# Nanobody mutations against the DnaA helix-turn-helix

Target, the DnaA helix-turn-helix from Hyphomicrobiales: MNRLNEDELYELSFRVCIAVVKESFNHIPVERIISPNHGEFDAYLARQIVLHLLVHEFGLVRTRIGKLIEVRRTALNASIRTIDNRLDDEDFAAQYRLWASRAKDLYLDKLAEAA

Starting nanobody, numbered sequentially along the chain: QVQLQESGGGLVQAGGSLRLSCAASGSTSGIGLMGWYRQAPGKEREFVAAILRSGIPFYADSVKGRFTISRDNAKNTVYLQMNSLKPEDTAVYYCAVMDKDRGGKRYWGQGTQVTVSS

Co-folded model of the target and the binder:
Amino acid sequence: MNRLNEDELYELSFRVCIAVVKESFNHIPVERIISPNHGEFDAYLARQIVLHLLVHEFGLVRTRIGKLIEVRRTALNASIRTIDNRLDDEDFAAQYRLWASRAKDLYLDKLAEAA
Amino acid sequence: QVQLQESGGGLVQAGGSLRLSCAASGSTSGIGLMGWYRQAPGKEREFVAAILRSGIPFYADSVKGRFTISRDNAKNTVYLQMNSLKPEDTAVYYCAVMDKDRGGKRYWGQGTQVTVSS
């Protein structure tokens, strides 16, 4: 049974998505994915993928995500559009499905550990 | 526009503990992520830990379970509690903060030396 409150579930989702996406961006420190410097295109892409997973695969509410991880609503919305556009590419879409599947599996493993 | 003041470094025996502090002053309203990096002689600066304003922490694998990052948002201060210190932890530790209102500008402290003797 889930013993975590809603904020703890949002945090777990965030940590899981970062961990999974970072496997494909292992040269980038986690804090750069959380808060990229200007011009760090790989870090921005990793962050956009994380945000997209949270909204579309984990069904989290955009305003809650923005408050918890300090992302402006306009930036969050732009990130979602950018990833939506990239999903038209079949190679990216295939990789995205791997990230999503892995993230959901890891999330369930972490929930089971908390029980 | 953001000034960082680090403290808490020093010499300690292996297995010991130290607590680093870093206070941010100046134009601090836009500070989000705060964290710590370290640089040992002859090595590149490496990530140690970071913490969001919401309190969500992140750690490098090499320090997970031994180091604890925390922050006091009212004081704009970040802390690093370092337990079970090893000689490999010897480095200059740098505080870093991200200011989201200035295009993600990163500010660095001057560094504080941590030396762990065997």

All structures and effects here are predictions, obtained by comparing modelled interfaces rather than by measurement.

## Step 1: G103L

What does leucine do at this CDR3 glycine?

Result: The mutation is computed to be favorable, and this design becomes the template, the best so far. Glycine only grazes target H38, whereas leucine rests against target P36 and Y44, probably filling unused space. Binder G104 also gains a backbone hydrogen bond with P36.

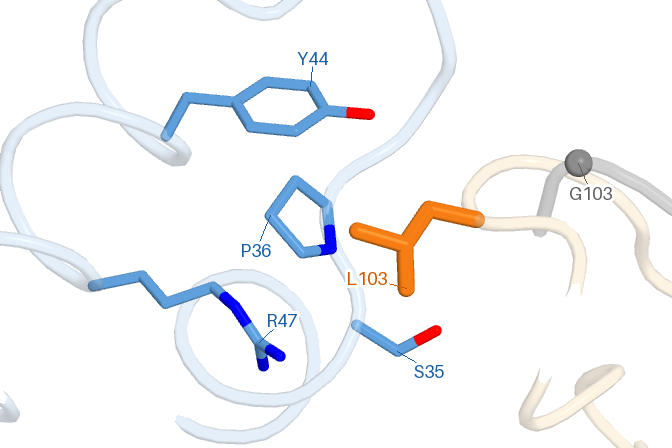
G103L near target P36 and Y44, with the old side chain gray, the new one orange and target residues blue. Only one of the repeated predictions is pictured each time, with dashes for its possible hydrogen bonds; the text goes by what most predictions agree on, which may be fewer bonds.

## Step 2: F58N

Can asparagine replace this CDR2 phenylalanine?

Result: The change is computed to be strongly unfavorable, so the template stays. The ring lies against target F14, I18, V30 and I34. A small polar amide presumably cannot cover this hydrophobic patch, and the variant has no reliable placement.

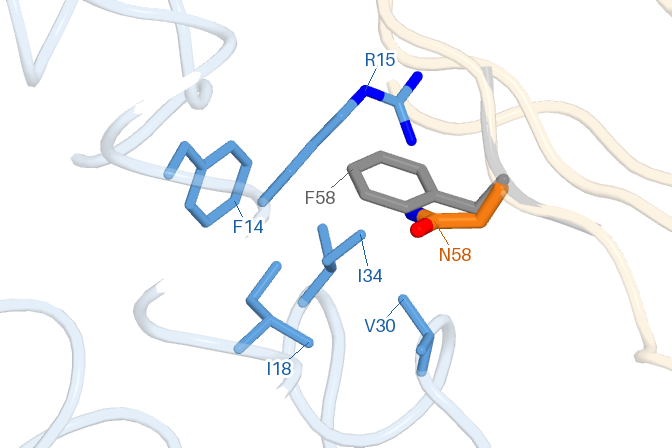
F58N overlaid on the template's pose, near target F14, I18, V30 and I34.

## Step 3: L52Y

How does tyrosine compare with this CDR2 leucine?

Result: Tyrosine is computed to be favorable and joins the template. It keeps leucine's contacts with target F14, I69 and E70 but gives up I34; its broad ring may fit this surface better. Binder R106 gains a hydrogen bond to target S35, while binder G104 loses its bond with P36.

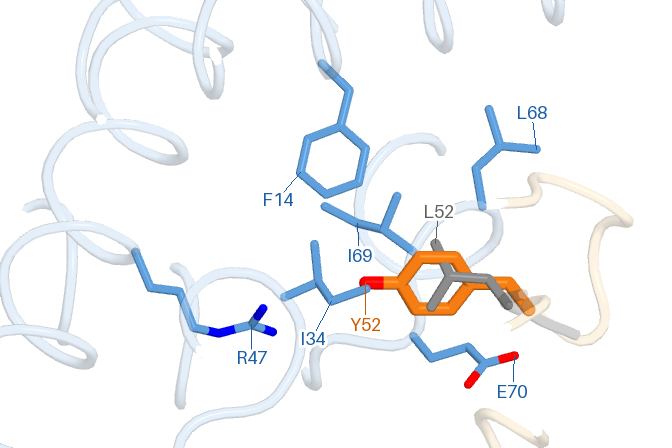
L52Y among target F14, I34, I69 and E70.

## Step 4: L33V+P57L

What follows from valine in CDR1 and leucine in CDR2?

Result: The pair is computed to be unfavorable and is dropped. Binder L33 contacts target I34 and hydrogen-bonds through its backbone to E70; the shorter valine hardly reaches either. Position 57 keeps its backbone bond to target R15. Shortening residue 33 may be the cost, but neither mutation is tested alone.

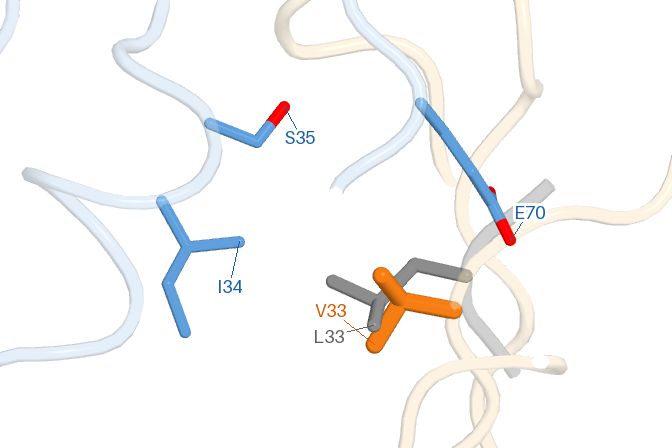
L33V beside target I34, S35 and E70.

## Step 5: K100F

What if this CDR3 lysine becomes aromatic?

Result: The effect is computed to be strongly unfavorable, and lysine stays. It only brushes target E70, so lost contacts hardly explain why the variant lacks a dependable pose. Its charge or flexibility may matter near that glutamate.

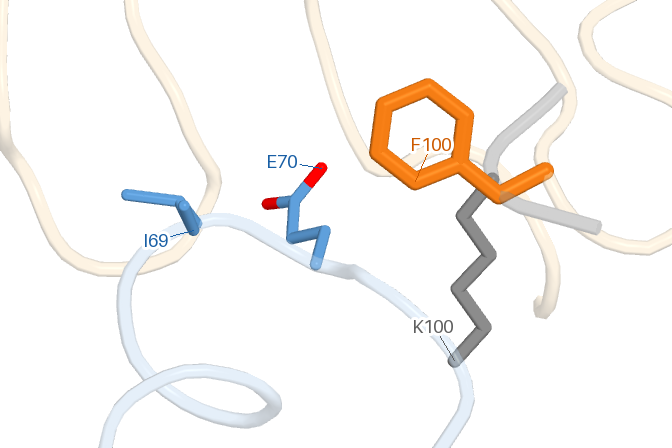
K100F overlaid on the template's pose, near target I69 and E70.

## Step 6: Y52R+I56W

How do arginine and tryptophan fare together in CDR2?

Result: This combination is computed to be highly unfavorable and is discarded. In the template, binder Y52 meets target F14, I69 and E70, and binder I56 meets target E11. The variant cannot be placed with confidence; added charge or bulk could be responsible.

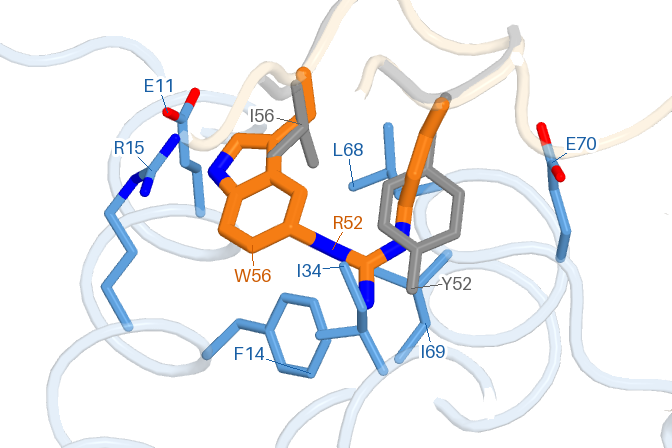
Y52R+I56W overlaid on the template's pose, near target E11, F14, I69 and E70.

## Step 7: L33Y

What does a ring do at CDR1 position 33?

Result: It is computed to be unfavorable, leaving leucine in place. Tyrosine keeps the backbone bond to target E70 but leans on S35 instead of I34, and binder R106 loses its bond to S35. New backbone bonds from binder G104 apparently do not compensate.

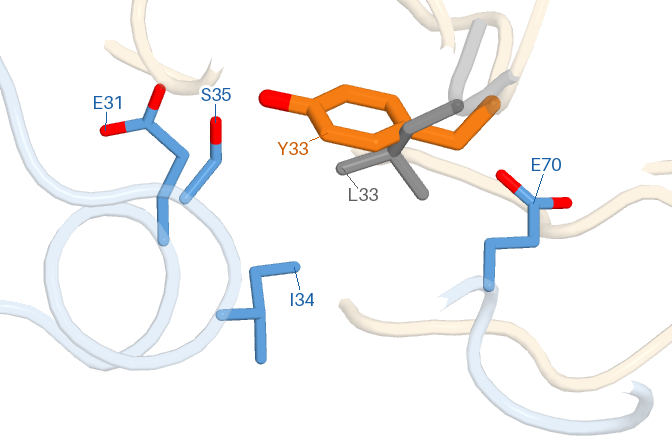
L33Y beside target I34, S35 and E70.

## Step 8: L103D

What happens with aspartate at CDR3 position 103?

Result: The swap is computed to be roughly neutral, and the template keeps leucine. Aspartate loses target P36 but still contacts Y44, suggesting that reaching Y44 matters more than being hydrophobic.

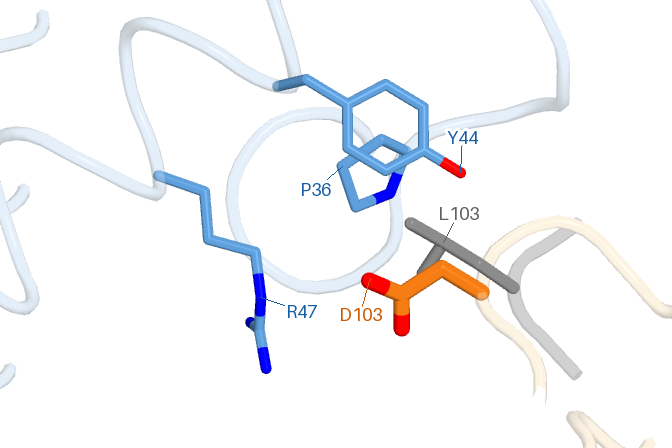
L103D near target P36, Y44 and R47.

## Step 9: Y52L+K100D

What comes of restoring leucine 52 while reversing the charge at 100?

Result: Together they are computed to be strongly unfavorable, and neither is kept. Binder Y52 and K100 both border target E70, and the variant finds no trustworthy pose. Earlier designs dock with leucine 52, so suspicion falls on aspartate, which E70 may repel.

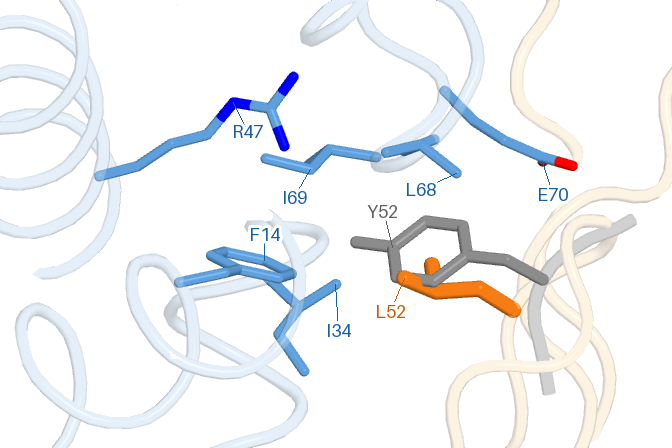
Y52L near target F14, I69 and E70.

## Step 10: I31D+P57D

How does the interface respond to an aspartate in both CDR1 and CDR2?

Result: The pair is computed to be favorable, and both enter the template. Binder D57 keeps proline's backbone bond to target R15 and adds a salt bridge with it, despite the nearby like charge of target E11. Binder D31 grazes target E70, where isoleucine had no steady contact. Binder K100 settles against target E70 and R72, while binder L33 loses its bond to E70. The salt bridge is a plausible cause, though its share is not isolated.

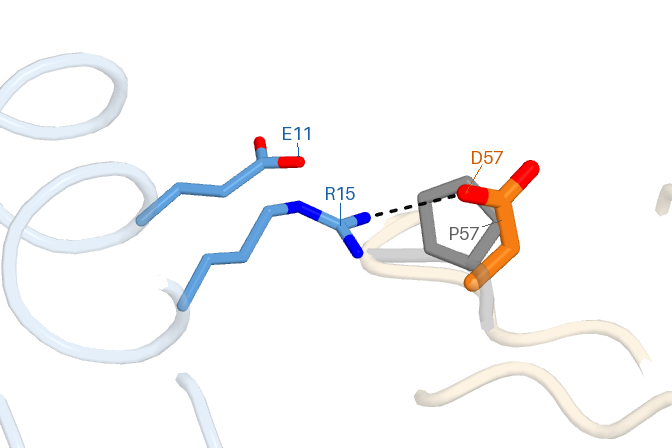
P57D beside target E11 and R15.

## Step 11: S54G

What is the effect of removing this CDR2 serine's side chain?

Result: Removal is computed to be unfavorable, so serine remains. It touches target L68 and hydrogen-bonds to that residue's backbone. Glycine loses both interactions and only skims target E70, suggesting that the hydroxyl helps anchor the loop.

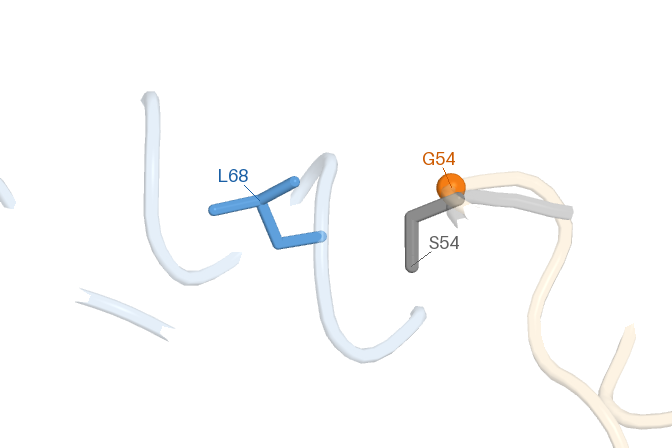
S54G next to target L68.

## Step 12: G32D

How does aspartate fare at this CDR1 glycine?

Result: The mutation is computed to be very unfavorable and is set aside. Glycine lightly touches target E70, and the variant's placement is uncertain. Aspartate may crowd the site, repel E70 or distort the loop.

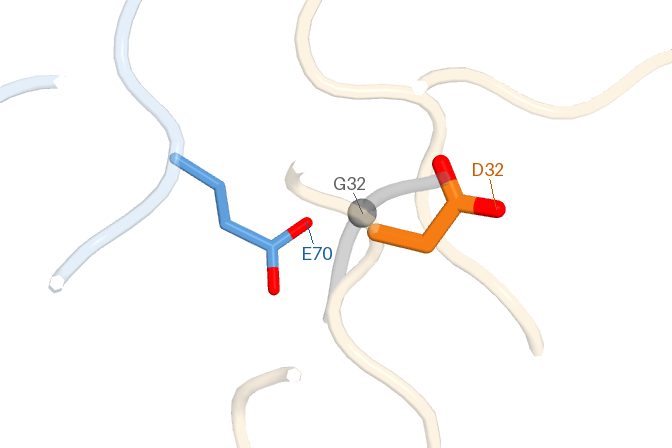
G32D overlaid on the template's pose, near target E70.

## Step 13: Y52R

What does arginine 52 do on its own?

Result: Alone, it is computed to be strongly unfavorable, and tyrosine stays. The nanobody shifts to a different pose, where arginine forms salt bridges with target D105 and D109 instead of meeting F14, I69 and E70. The original, largely hydrophobic site probably accommodates this charge poorly.

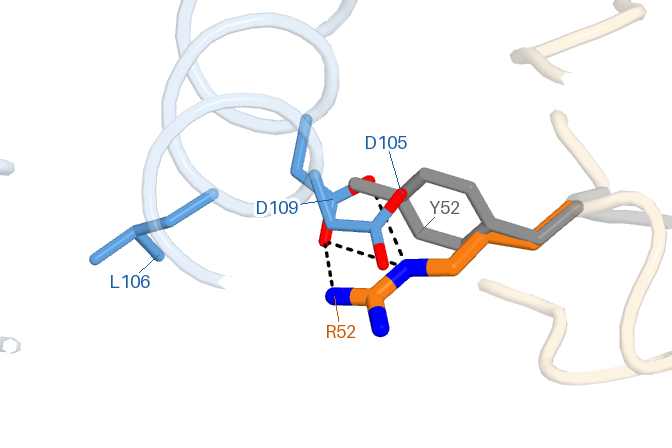
Y52R near target D105, L106 and D109, with the old binder overlaid on the new pose.

## Step 14: G104L

What happens when this CDR3 glycine becomes leucine?

Result: Here leucine is computed to be highly unfavorable and is not adopted. Binder G104 forms a backbone-to-backbone hydrogen bond with target P36, while the variant has no reliable pose. This close approach may require glycine's small size or flexibility.

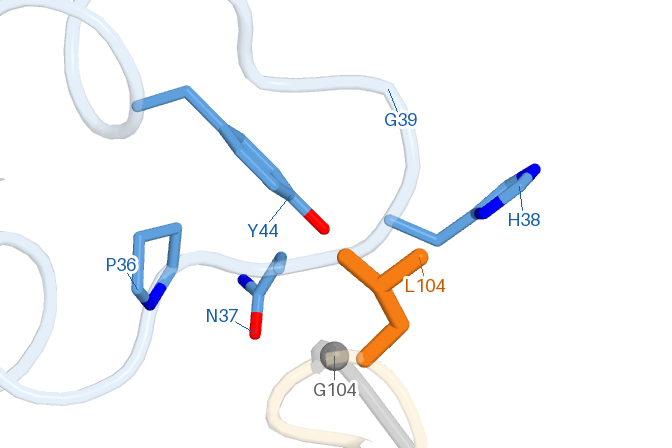
G104L overlaid on the template's pose, near target P36, N37 and H38.

## Step 15: G32K+I56E

What do lysine in CDR1 and glutamate in CDR2 bring?

Result: The combination is computed to be strongly unfavorable, so the template stands. No convincing pose emerges. Binder I56 contacts target E11 and L68, and glutamate could repel E11. Alternatively, as step 12 also suggests, position 32 beside target E70 may lack room for a side chain.

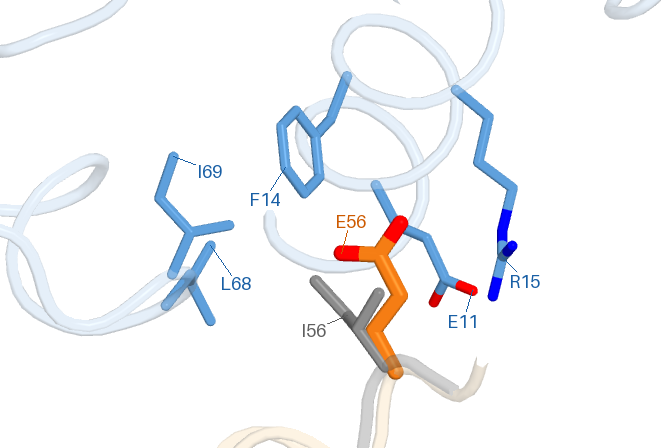
I56E overlaid on the template's pose, near target E11 and L68.

## Step 16: Y52L

How does leucine 52 alone compare with tyrosine now?

Result: The reversal is computed to be unfavorable, and tyrosine is retained. Leucine holds target I69 and E70 but loses F14, and binder R106 loses its bond to target S35. As in step 3, the ring appears to fit better.

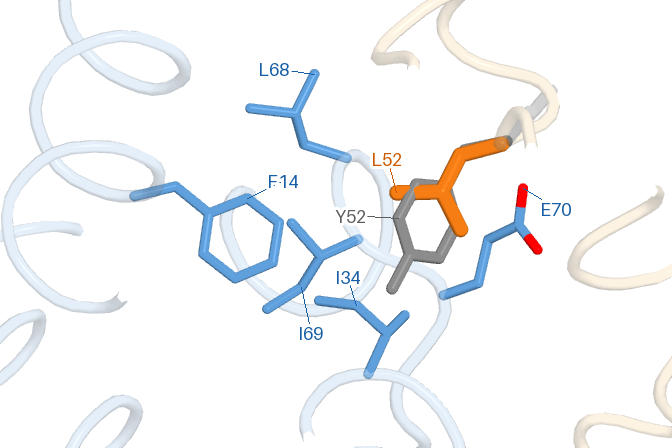
Y52L among target F14, I69 and E70.

## Step 17: F58Y

What does a hydroxyl on ring 58 change?

Result: The addition is computed to be unfavorable, so phenylalanine stays. Both rings contact target F14, I18, V30 and I34, so the contacts do not explain the difference. Burying a polar group in this hydrophobic patch may be costly.

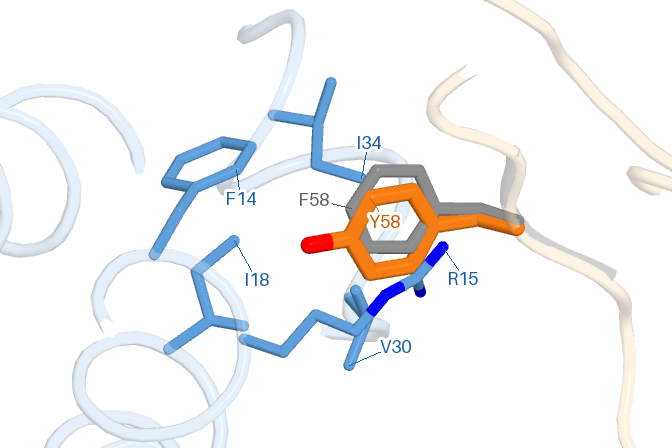
F58Y against target F14, I18, V30 and I34.

## The final design

The best design carries I31D+L52Y+P57D+G103L. It is computed to be far more favorable than the start, with a confidently predicted interface.

Final sequence: QVQLQESGGGLVQAGGSLRLSCAASGSTSGDGLMGWYRQAPGKEREFVAAIYRSGIDFYADSVKGRFTISRDNAKNTVYLQMNSLKPEDTAVYYCAVMDKDRLGKRYWGQGTQVTVSS

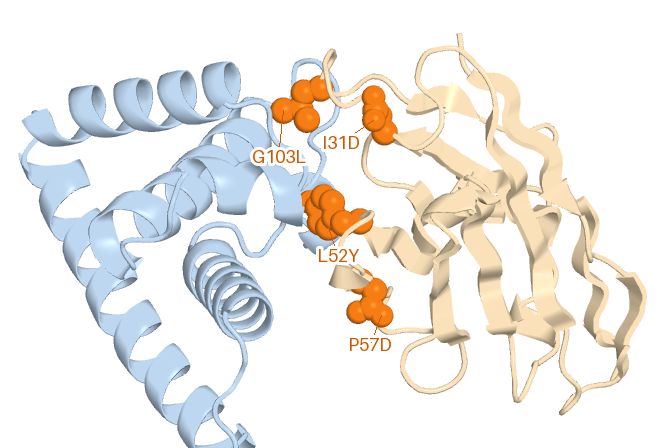
The final complex, with the target pale blue, the binder pale orange and side chains that differ from the start as orange spheres.

## What does this target want from a binder?

The predictions favor an interface centered on CDR2: phenylalanine at binder 58 over target F14, I18, V30 and I34, and tyrosine at 52 against F14, I69 and E70. Around these rings they favor serine 54 bonding to the backbone of target L68 and leucine 33 against target I34. Aspartate 57 pairs with target R15, though it is tested only alongside aspartate 31.

In CDR3, they favor lysine at 100 near target E70 and a side chain at 103 that reaches target Y44, with leucine and aspartate about equal. Binder D101 and R106 form salt bridges with target R72 and E31, respectively, but neither is varied.

The predictions disfavor polar groups at binder 58, arginine at 52, tyrosine at 33, glycine at 54, phenylalanine at 100, and the tested replacements for glycines 32 and 104.